# Mutations in a minibinder against the molybdopterin synthase catalytic subunit

The target was a eukaryotic molybdopterin synthase catalytic subunit.

Target sequence: MIDLKIVNSELDIGSAMNSVNSPQCGAISIFIGTTREHFNGNKVKTLFYEAYESMALNEMKSITVLTRQKWPEVVNIAIHHRIGEVKVREASVVIAASSPHRKHAQEAVSFILERLKTTVPIFKKEQYEDGSGVWKANEECAWKSNN

Starting binder sequence: QRLSDDELRRRLREVLPPGFEVDADAFFEGMRRDVAAALEEGPAALERLVREVPEPLREVIRAIVEAAQ

The two are predicted to dock like this:
């Protein structure tokens, strides 16, 4: 079961969790990305997301294929990303994966998050309380070298 | 003026985020496919495509549309 969504409304975390649940699994791992109040000293009012939706969904699908190749025991995957305005404390993304073993589910979610931030064409604009706004690179996607 | 494929690819690479690891050539071909499909559907579809791509990509998609006409 692969459950991929780009939505212009509040994310349904319970729906994502339920979509990956399975009697074959002993673990579900979930990551929820939320909007924090401050970034680089500025008080953030909202984040605004735009997606190249056709290519974003295609790339998200490719990520799930690669994830199952790396972790063949991962059973179900959900990736839901919100577009439009996402206020402080609201969720912009939920990633869920189920597996017989917790380590594989946890590793899969971490891998999906990293790939999503580096390959999926979803762009973030920060809007601050002073009325200014900027398009920002996703600083959280940087990796240490794997040597 | 119409830009060559090589120049359009270069412009795409300039607007993608620095950490973006997707194959820029594959990304470019995806945009061309979407433009071709929108041209087949008609002017309203083309307008929607240009309006609905993320703002950072909008000038590149316009240039691809120009090159395809």
């Amino acid at each position: 079961m692969i459950d991929l969504k780009i939505v212009n409304s509040e994310l349904d975390i319970g729906s994502a969790m339920n979509s990956v649940n399975s009697p074959q699994c002993g673990a579900i791992s979930i990551f929820i990305g939320t909007t924090r109040e401050h970034f680089n000293g500025n008080k953030v009012k909202t984040l605004f997301y735009e997606a190249y939706e056709s290519m974003a969904l295609n790339e998200m699908k490719s990520i799930t294929v690669l994830t199952r190749q790396k972790w063949p025991e991962v059973v179900n995957i959900a990736i839901h990303h919100r577009i439009g305005e996402v206020k402080v404390r609201e969720a912009s993304v939920v990633i869920a994966a189920s597996s017989p073993h917790r380590k594989h589910a946890q590793e899969a979610v971490s891998f999906i998050l990293e790939r999503l931030k580096t390959t999926v064409p979803i762009f973030k604009k920060e809007q601050y309380e002073d009325g200014s706004g900027v398009w920002k690179a996703n600083e959280e996607c940087a990796w240490k070298s794997n040597n | 003026q119409r830009l060559s494929d090589d120049e359009l690819r270069r412009r795409l690479r300039e607007v993608l985020p620095p950490g973006f690891e997707v194959d820029a050539d594959a990304f470019f071909e995806g945009m061309r496919r979407d433009v071709a499909a929108a041209l087949e559907e008609g002017p309203a579809a083309l307008e929607r495509l240009v309006r609905e791509v993320p703002e950072p990509l909008r000038e590149v998609i316009r240039a691809i549309v120009e090159a395809a006409q």

All structures and outcomes below were computed by a predictive model, and none was measured experimentally.

## Round 1: D34Y

In the D34Y variant, the binder's predicted hold on the target was far weaker. D34, in binder helix 2, had hydrogen-bonded to target Y52 and S54. With tyrosine there, the model could not place the binder reliably, suggesting that a bulky ring could not replace the compact carboxylate. The starting design remained the incumbent.

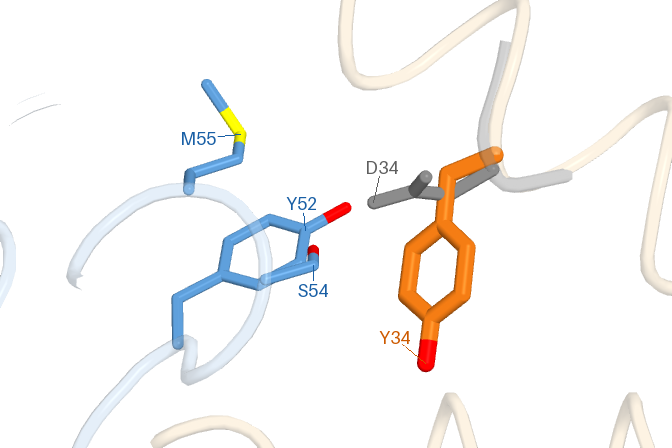
D34Y on the incumbent's pose near target Y52, S54 and M55, with the old side chain gray, the new one orange and target residues blue. Each close-up shows one of several predicted models, with close polar atoms joined by dashes; the discussion ignores those that don't recur across predictions.

## Round 2: R33V

R33V left the predicted interaction with the target essentially alone. Neither arginine nor valine at this helix 2 position made lasting contact with the target, which probably explained the tolerance. The mutation was not kept.

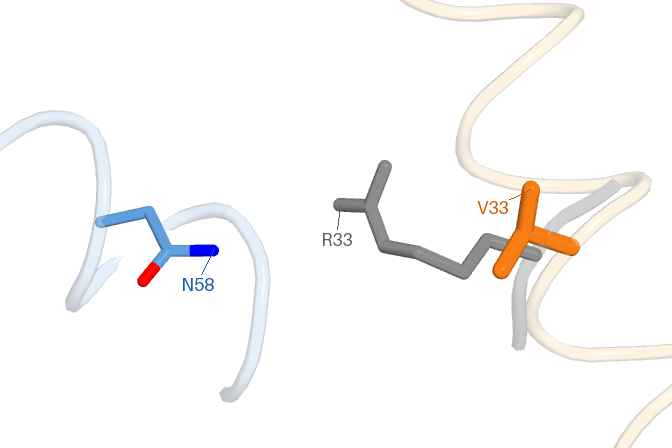
R33V beside target N58.

## Round 3: F20Y

F20Y brought no real change in predicted binding. The binder's loop residue F20 had rested against target T118, T119, V120 and P121. Tyrosine lost P121 but hydrogen-bonded to the V120 backbone, apparently an even trade. The incumbent retained phenylalanine.

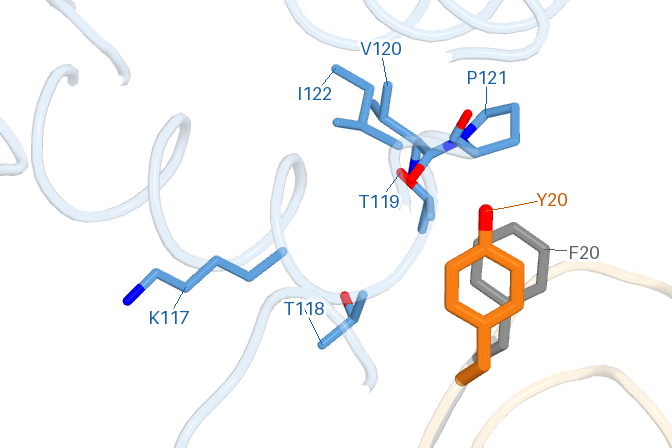
F20Y with target residues K117 through I122.

## Round 4: P54N

Under P54N, predicted affinity went down. P54, in the loop before binder helix 4, had nestled against target E50, A51, Y52 and F123, whereas asparagine reached only F123. The pose shifted: binder P17 exchanged target F123 for W143, and binder F20 left target V120 and P121. Binder V22 met target E59, while binder E52 approached the like-charged target E53. The rigid, nonpolar proline ring seemed to help seat the binder, and it stayed.

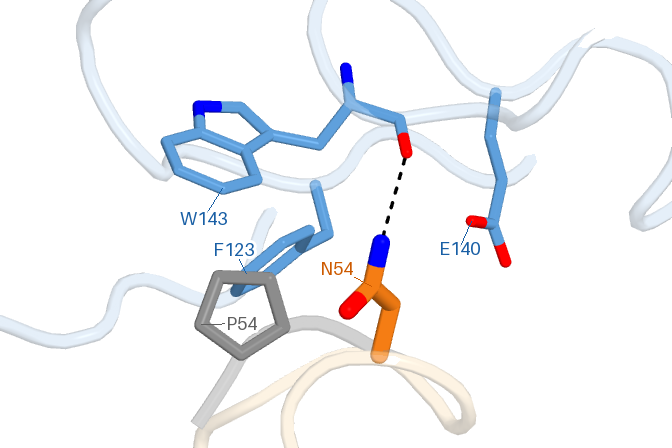
P54N near target F123, E140 and W143, with the old binder laid onto the new pose.

## Round 5: D34V

Per the model, D34V probably lowered affinity sharply. No dependable pose emerged. Valine is close to aspartate in size but has no polar side-chain atoms for target Y52 and S54, so bulk alone was unlikely to be the difficulty here. The incumbent stood.

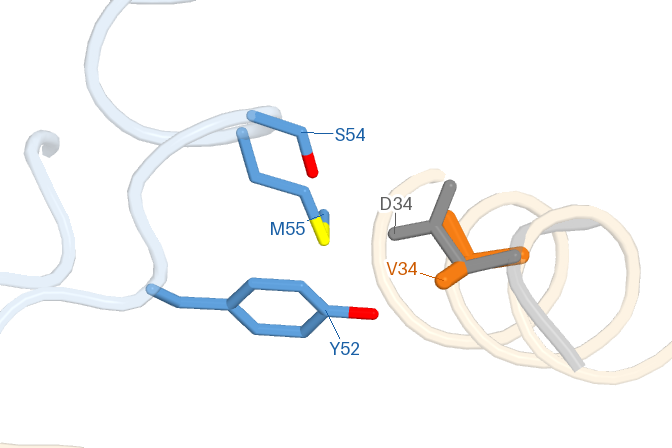
D34V on the incumbent's pose near target Y52, S54 and M55.

## Round 6: E55A

In the E55A variant, the modelled hold on the target was about the same. E55, in binder helix 4, had hydrogen-bonded through its backbone to target E50, and had both lain against and hydrogen-bonded to target W135. Alanine gave up only the hydrogen bond to W135, which therefore appeared dispensable. The mutation was not adopted.

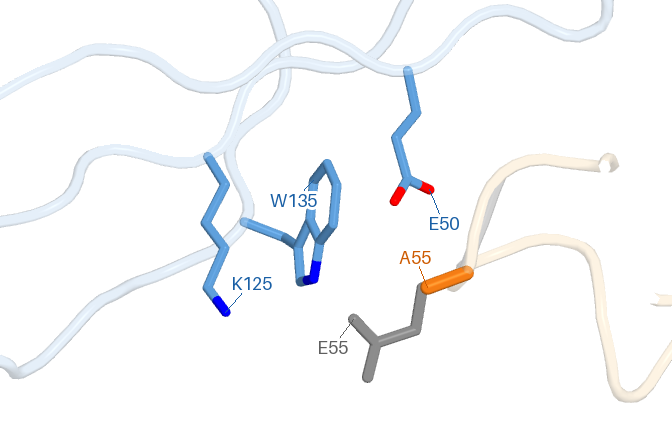
E55A with target E50, K125 and W135.

## Round 7: I61Y

I61Y weakened the predicted interaction. I61, in binder helix 4, had only grazed target Y52, and tyrosine made no consistent target contact. The pose moved, and binder V53 lost its contact with target Y52. The larger ring may have disturbed the binder's own packing beneath the interface. Isoleucine was retained.

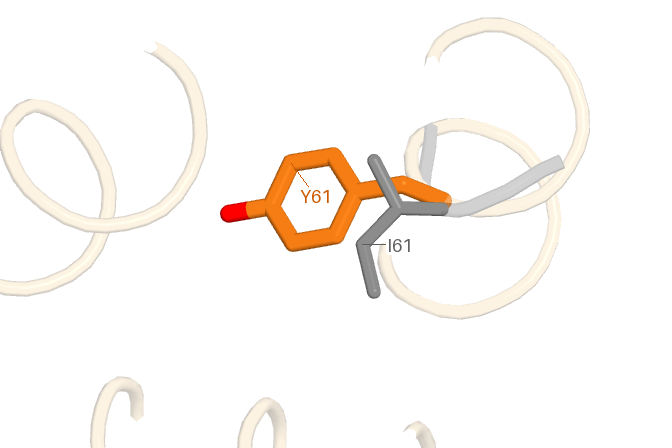
I61Y with the old binder laid onto the new pose and no target residue near enough to draw.

## Round 8: E55I

E55I gave a worse binder in the prediction. Isoleucine kept the backbone hydrogen bond to target E50 and leaned on that residue, but lost all contact with target W135, as did the neighboring binder P56. Since alanine had been tolerated, the likelier cause was a β-branched side chain disrupting the packing on W135, rather than the missing carboxylate. The incumbent was unchanged.

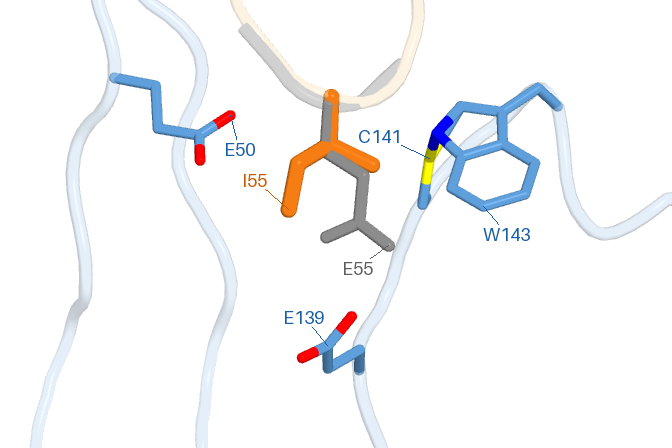
E55I near target E50, E139, C141 and W143, with the old binder laid onto the new pose.

## Round 9: D34A

Under D34A, computed affinity fell steeply, and the model settled on no credible complex. Alanine is small and suits a helix, so neither crowding nor helix strain was a likely cause. This pointed to the lost hydrogen bonds with target Y52 and S54. Aspartate stayed.

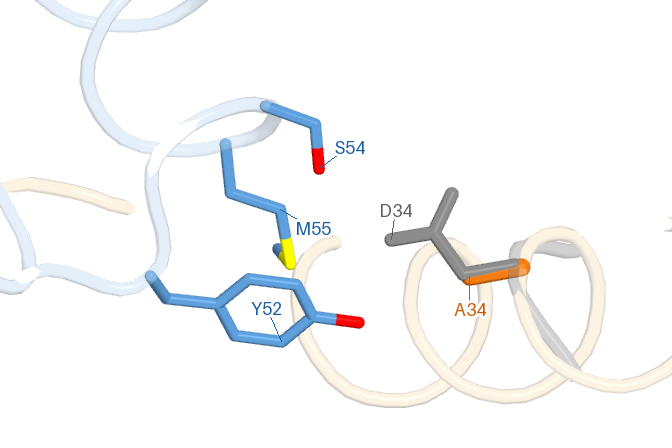
D34A on the incumbent's pose near target Y52, S54 and M55.

## Round 10: P17A

Per the model, P17A probably boosted affinity. P17, in binder helix 1, had touched target F123, whereas alanine had no persistent target contact. Instead, binder V15 and F20 both gained contact with F123, and F20 left target T118 and T119. Removing the proline may have let this segment settle more favorably around the target's aromatic ring. The P17A variant became the incumbent.

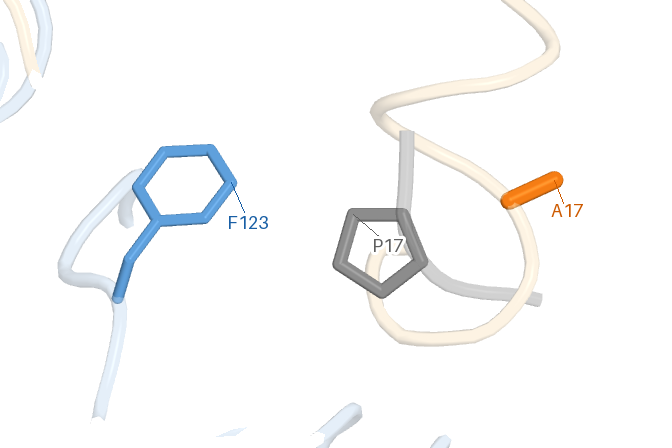
P17A beside target F123.

## Round 11: D34V

With D34V made on the new incumbent, the predicted hold on the target was far weaker. Valine again could not supply the hydrogen bonds to target Y52 and S54, and the binder's placement was uncertain. P17A had evidently not relieved the dependence on D34, and the mutation was discarded.

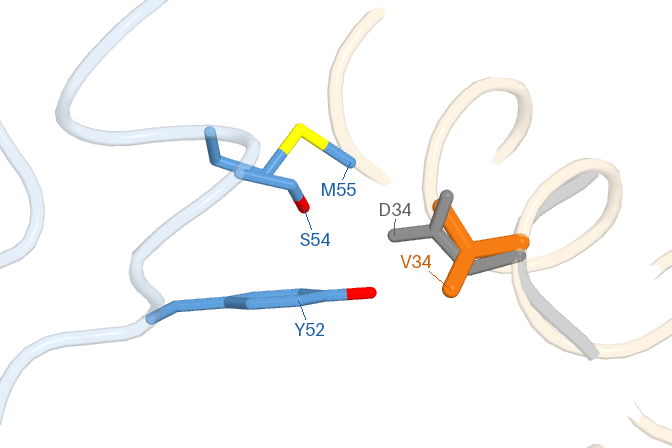
D34V on the P17A design's pose near target Y52, S54 and M55.

## Round 12: F27G

F27G greatly weakened the modelled interaction. F27, in binder helix 2, had covered target Y52, M55 and P121, but glycine only brushed M55. Binder M31 gained contact with target M55, evidently without making up the loss. Glycine probably left this hydrophobic patch unfilled and may also have loosened the helix. F27 was retained.

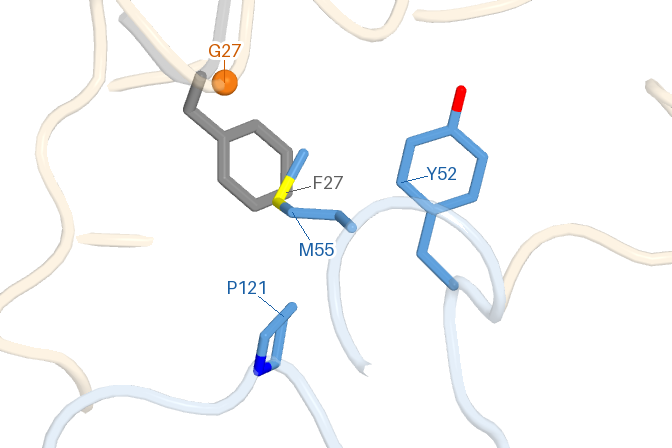
F27G with target Y52, M55 and P121.

## Round 13: P54Y

P54Y produced a much worse binder in the prediction. No trustworthy pose replaced the one in which proline fitted against target E50, A51, Y52 and F123. Together with P54N, this suggested that the site favored proline's compact shape and fixed backbone over a polar or larger side chain. The incumbent stood.

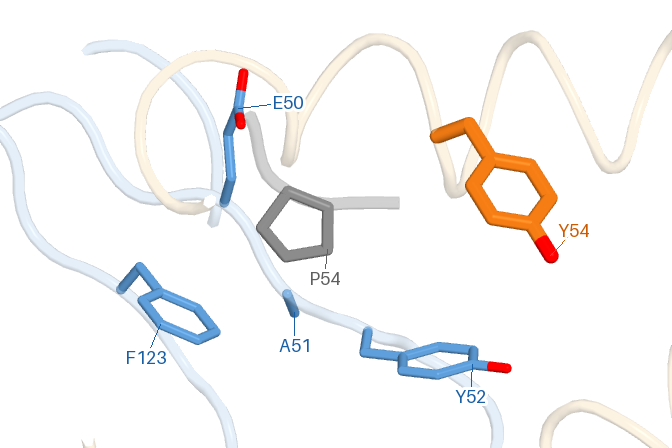
P54Y on the incumbent's pose near target E50, A51, Y52 and F123.

## Round 14: M31W

Under M31W, predicted affinity dropped sharply. M31, in binder helix 2, had lain against target Y52, and the tryptophan variant could not be positioned with confidence. A rigid indole was probably too large for a space that flexible methionine could adapt to. The mutation was rejected.

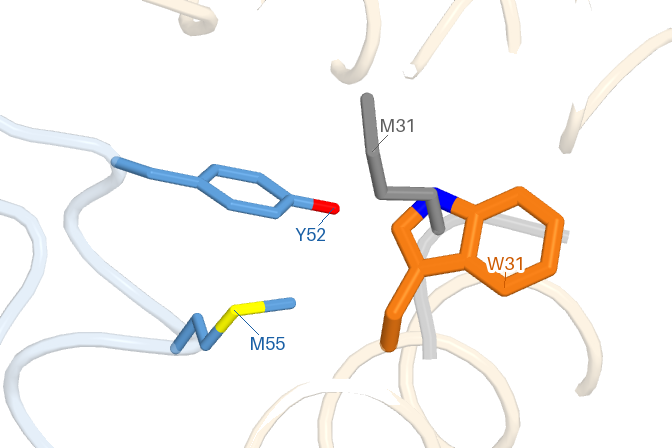
M31W with target Y52 and M55.

## Round 15: D34Q

Per the model, D34Q probably lowered affinity by a wide margin, and it too yielded no reliable pose. Glutamine can form hydrogen bonds, but it is longer than aspartate and uncharged. Polarity alone thus seemed insufficient for target Y52 and S54, which may require aspartate's reach, its charge or both. The incumbent kept D34.

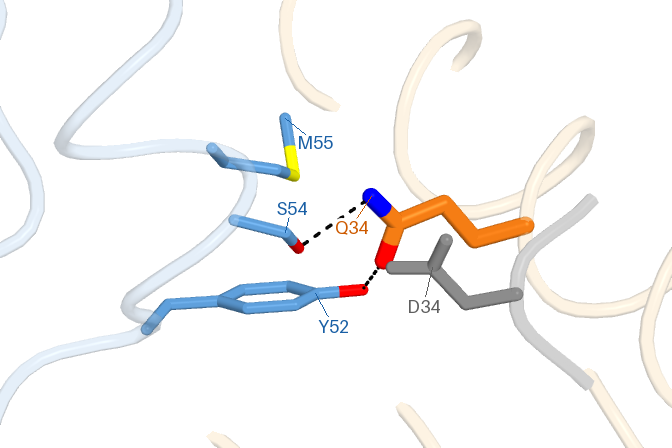
D34Q with target Y52, S54 and M55.

## Round 16: G19N

In the G19N variant, the binder's predicted hold was stronger. G19, at the end of binder helix 1, had only skimmed target K117, T118, A137 and N138. Asparagine pressed against target F123 and made a backbone hydrogen bond to target N138, while binder F20 regained target T118 and added I122. The side chain plausibly filled unused space and steadied its neighbor. G19N joined P17A in the incumbent.

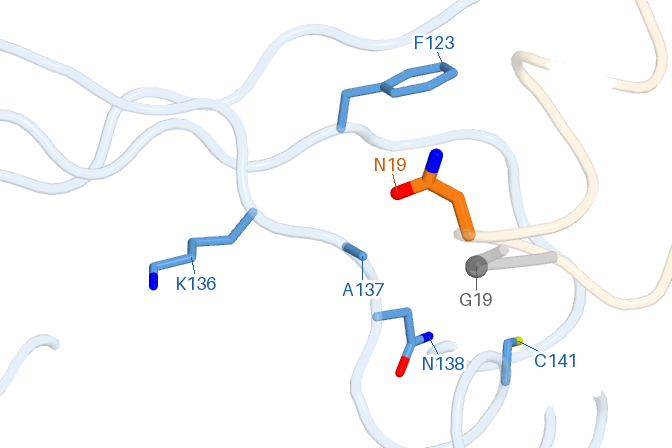
G19N with target F123, K136, A137, N138 and C141.

## Round 17: E21K

E21K strengthened the predicted interaction. This binder loop position had formed a salt bridge with target R115 in the starting design, but the incumbent retained only its backbone-to-backbone hydrogen bond with target T118. Lysine preserved that bond and added contact with target C141, presumably through its long aliphatic stem. The charge reversal may also have suited the nearby target E140, although no salt bridge appeared. E21K was carried forward.

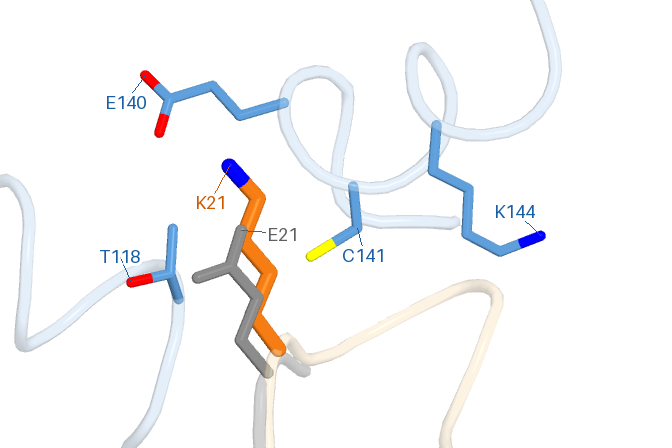
E21K with target T118, E140, C141 and K144.

## Round 18: L57F

L57F made for a worse binder in the model. L57, in binder helix 4, had sat against target Y52 and F123. Phenylalanine kept both and reached target P121, but binder V15 lost target F123, and binder E55 lost its hydrogen bond and packing with target W135. The larger ring apparently gained local contact at its neighbors' expense. Leucine stayed.

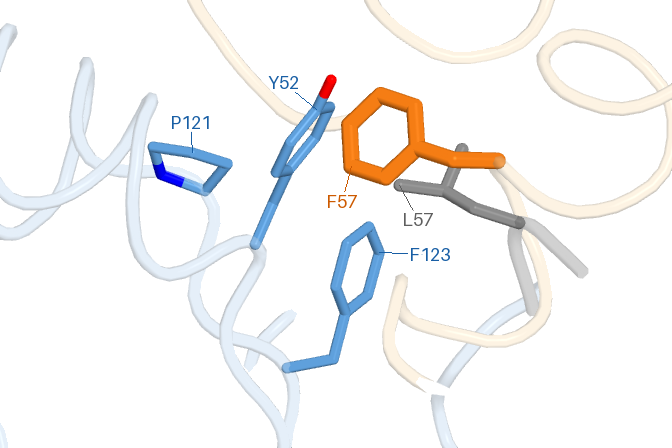
L57F with target Y52, P121 and F123.

## Round 19: L57G

Under L57G, predicted affinity went far down, and the model found no convincing pose. Glycine removed the side chain that had bridged target Y52 and F123, and may have destabilized binder helix 4. With L57F, this suggested that the site needed a hydrophobic residue of about leucine's size. The incumbent was retained.

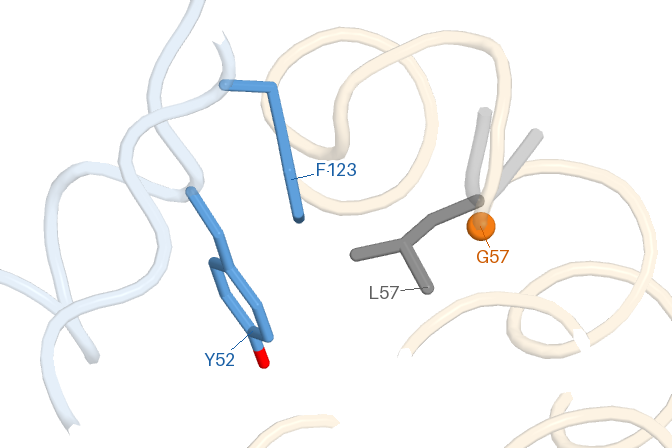
L57G with target Y52 and F123.

## Final design

The best design carried P17A, G19N and E21K. Its predicted binding was far better than that of the starting design, and its interface was modelled with confidence.

Final binder sequence: QRLSDDELRRRLREVLAPNFKVDADAFFEGMRRDVAAALEEGPAALERLVREVPEPLREVIRAIVEAAQ

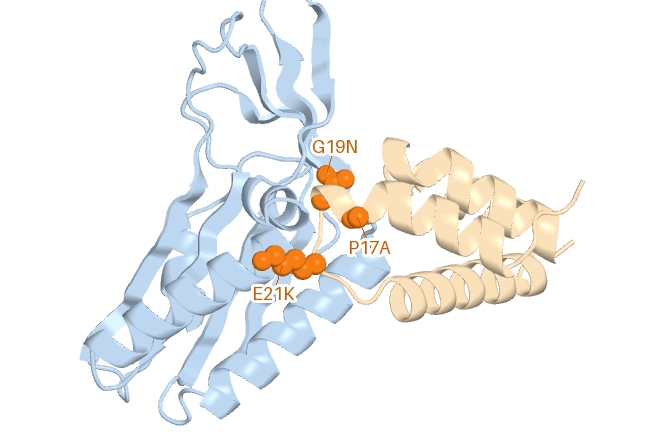
The final complex, with the target pale blue, the binder pale orange and the side chains that differ from the start as orange spheres.

## What the predictions favored

The predictions favored close-fitting, largely hydrophobic coverage of target Y52, M55, P121 and F123, with a specific polar anchor at target Y52 and S54. That anchor was binder D34, for which tyrosine, valine, alanine and glutamine were all poor substitutes. Around it, the preferred binder residues were aromatic F27, flexible M31, compact P54 and medium-sized L57. Binder position 55 accepted glutamate or alanine, both of which preserved packing on target W135.

All the gains came from binder positions 17 to 21. The model preferred alanine to proline at 17, asparagine to glycine at 19 near target F123 and N138, and lysine to glutamate at 21 beside target C141. An aromatic residue at binder position 20 spanned the target stretch from T118 to F123; tyrosine had matched phenylalanine there in the starting design.

The changes to avoid in the binder, according to the predictions, were replacing D34 or P54, introducing glycine at 27 or 57, placing larger aromatics at 31, 57 or 61, and putting β-branched isoleucine at 55.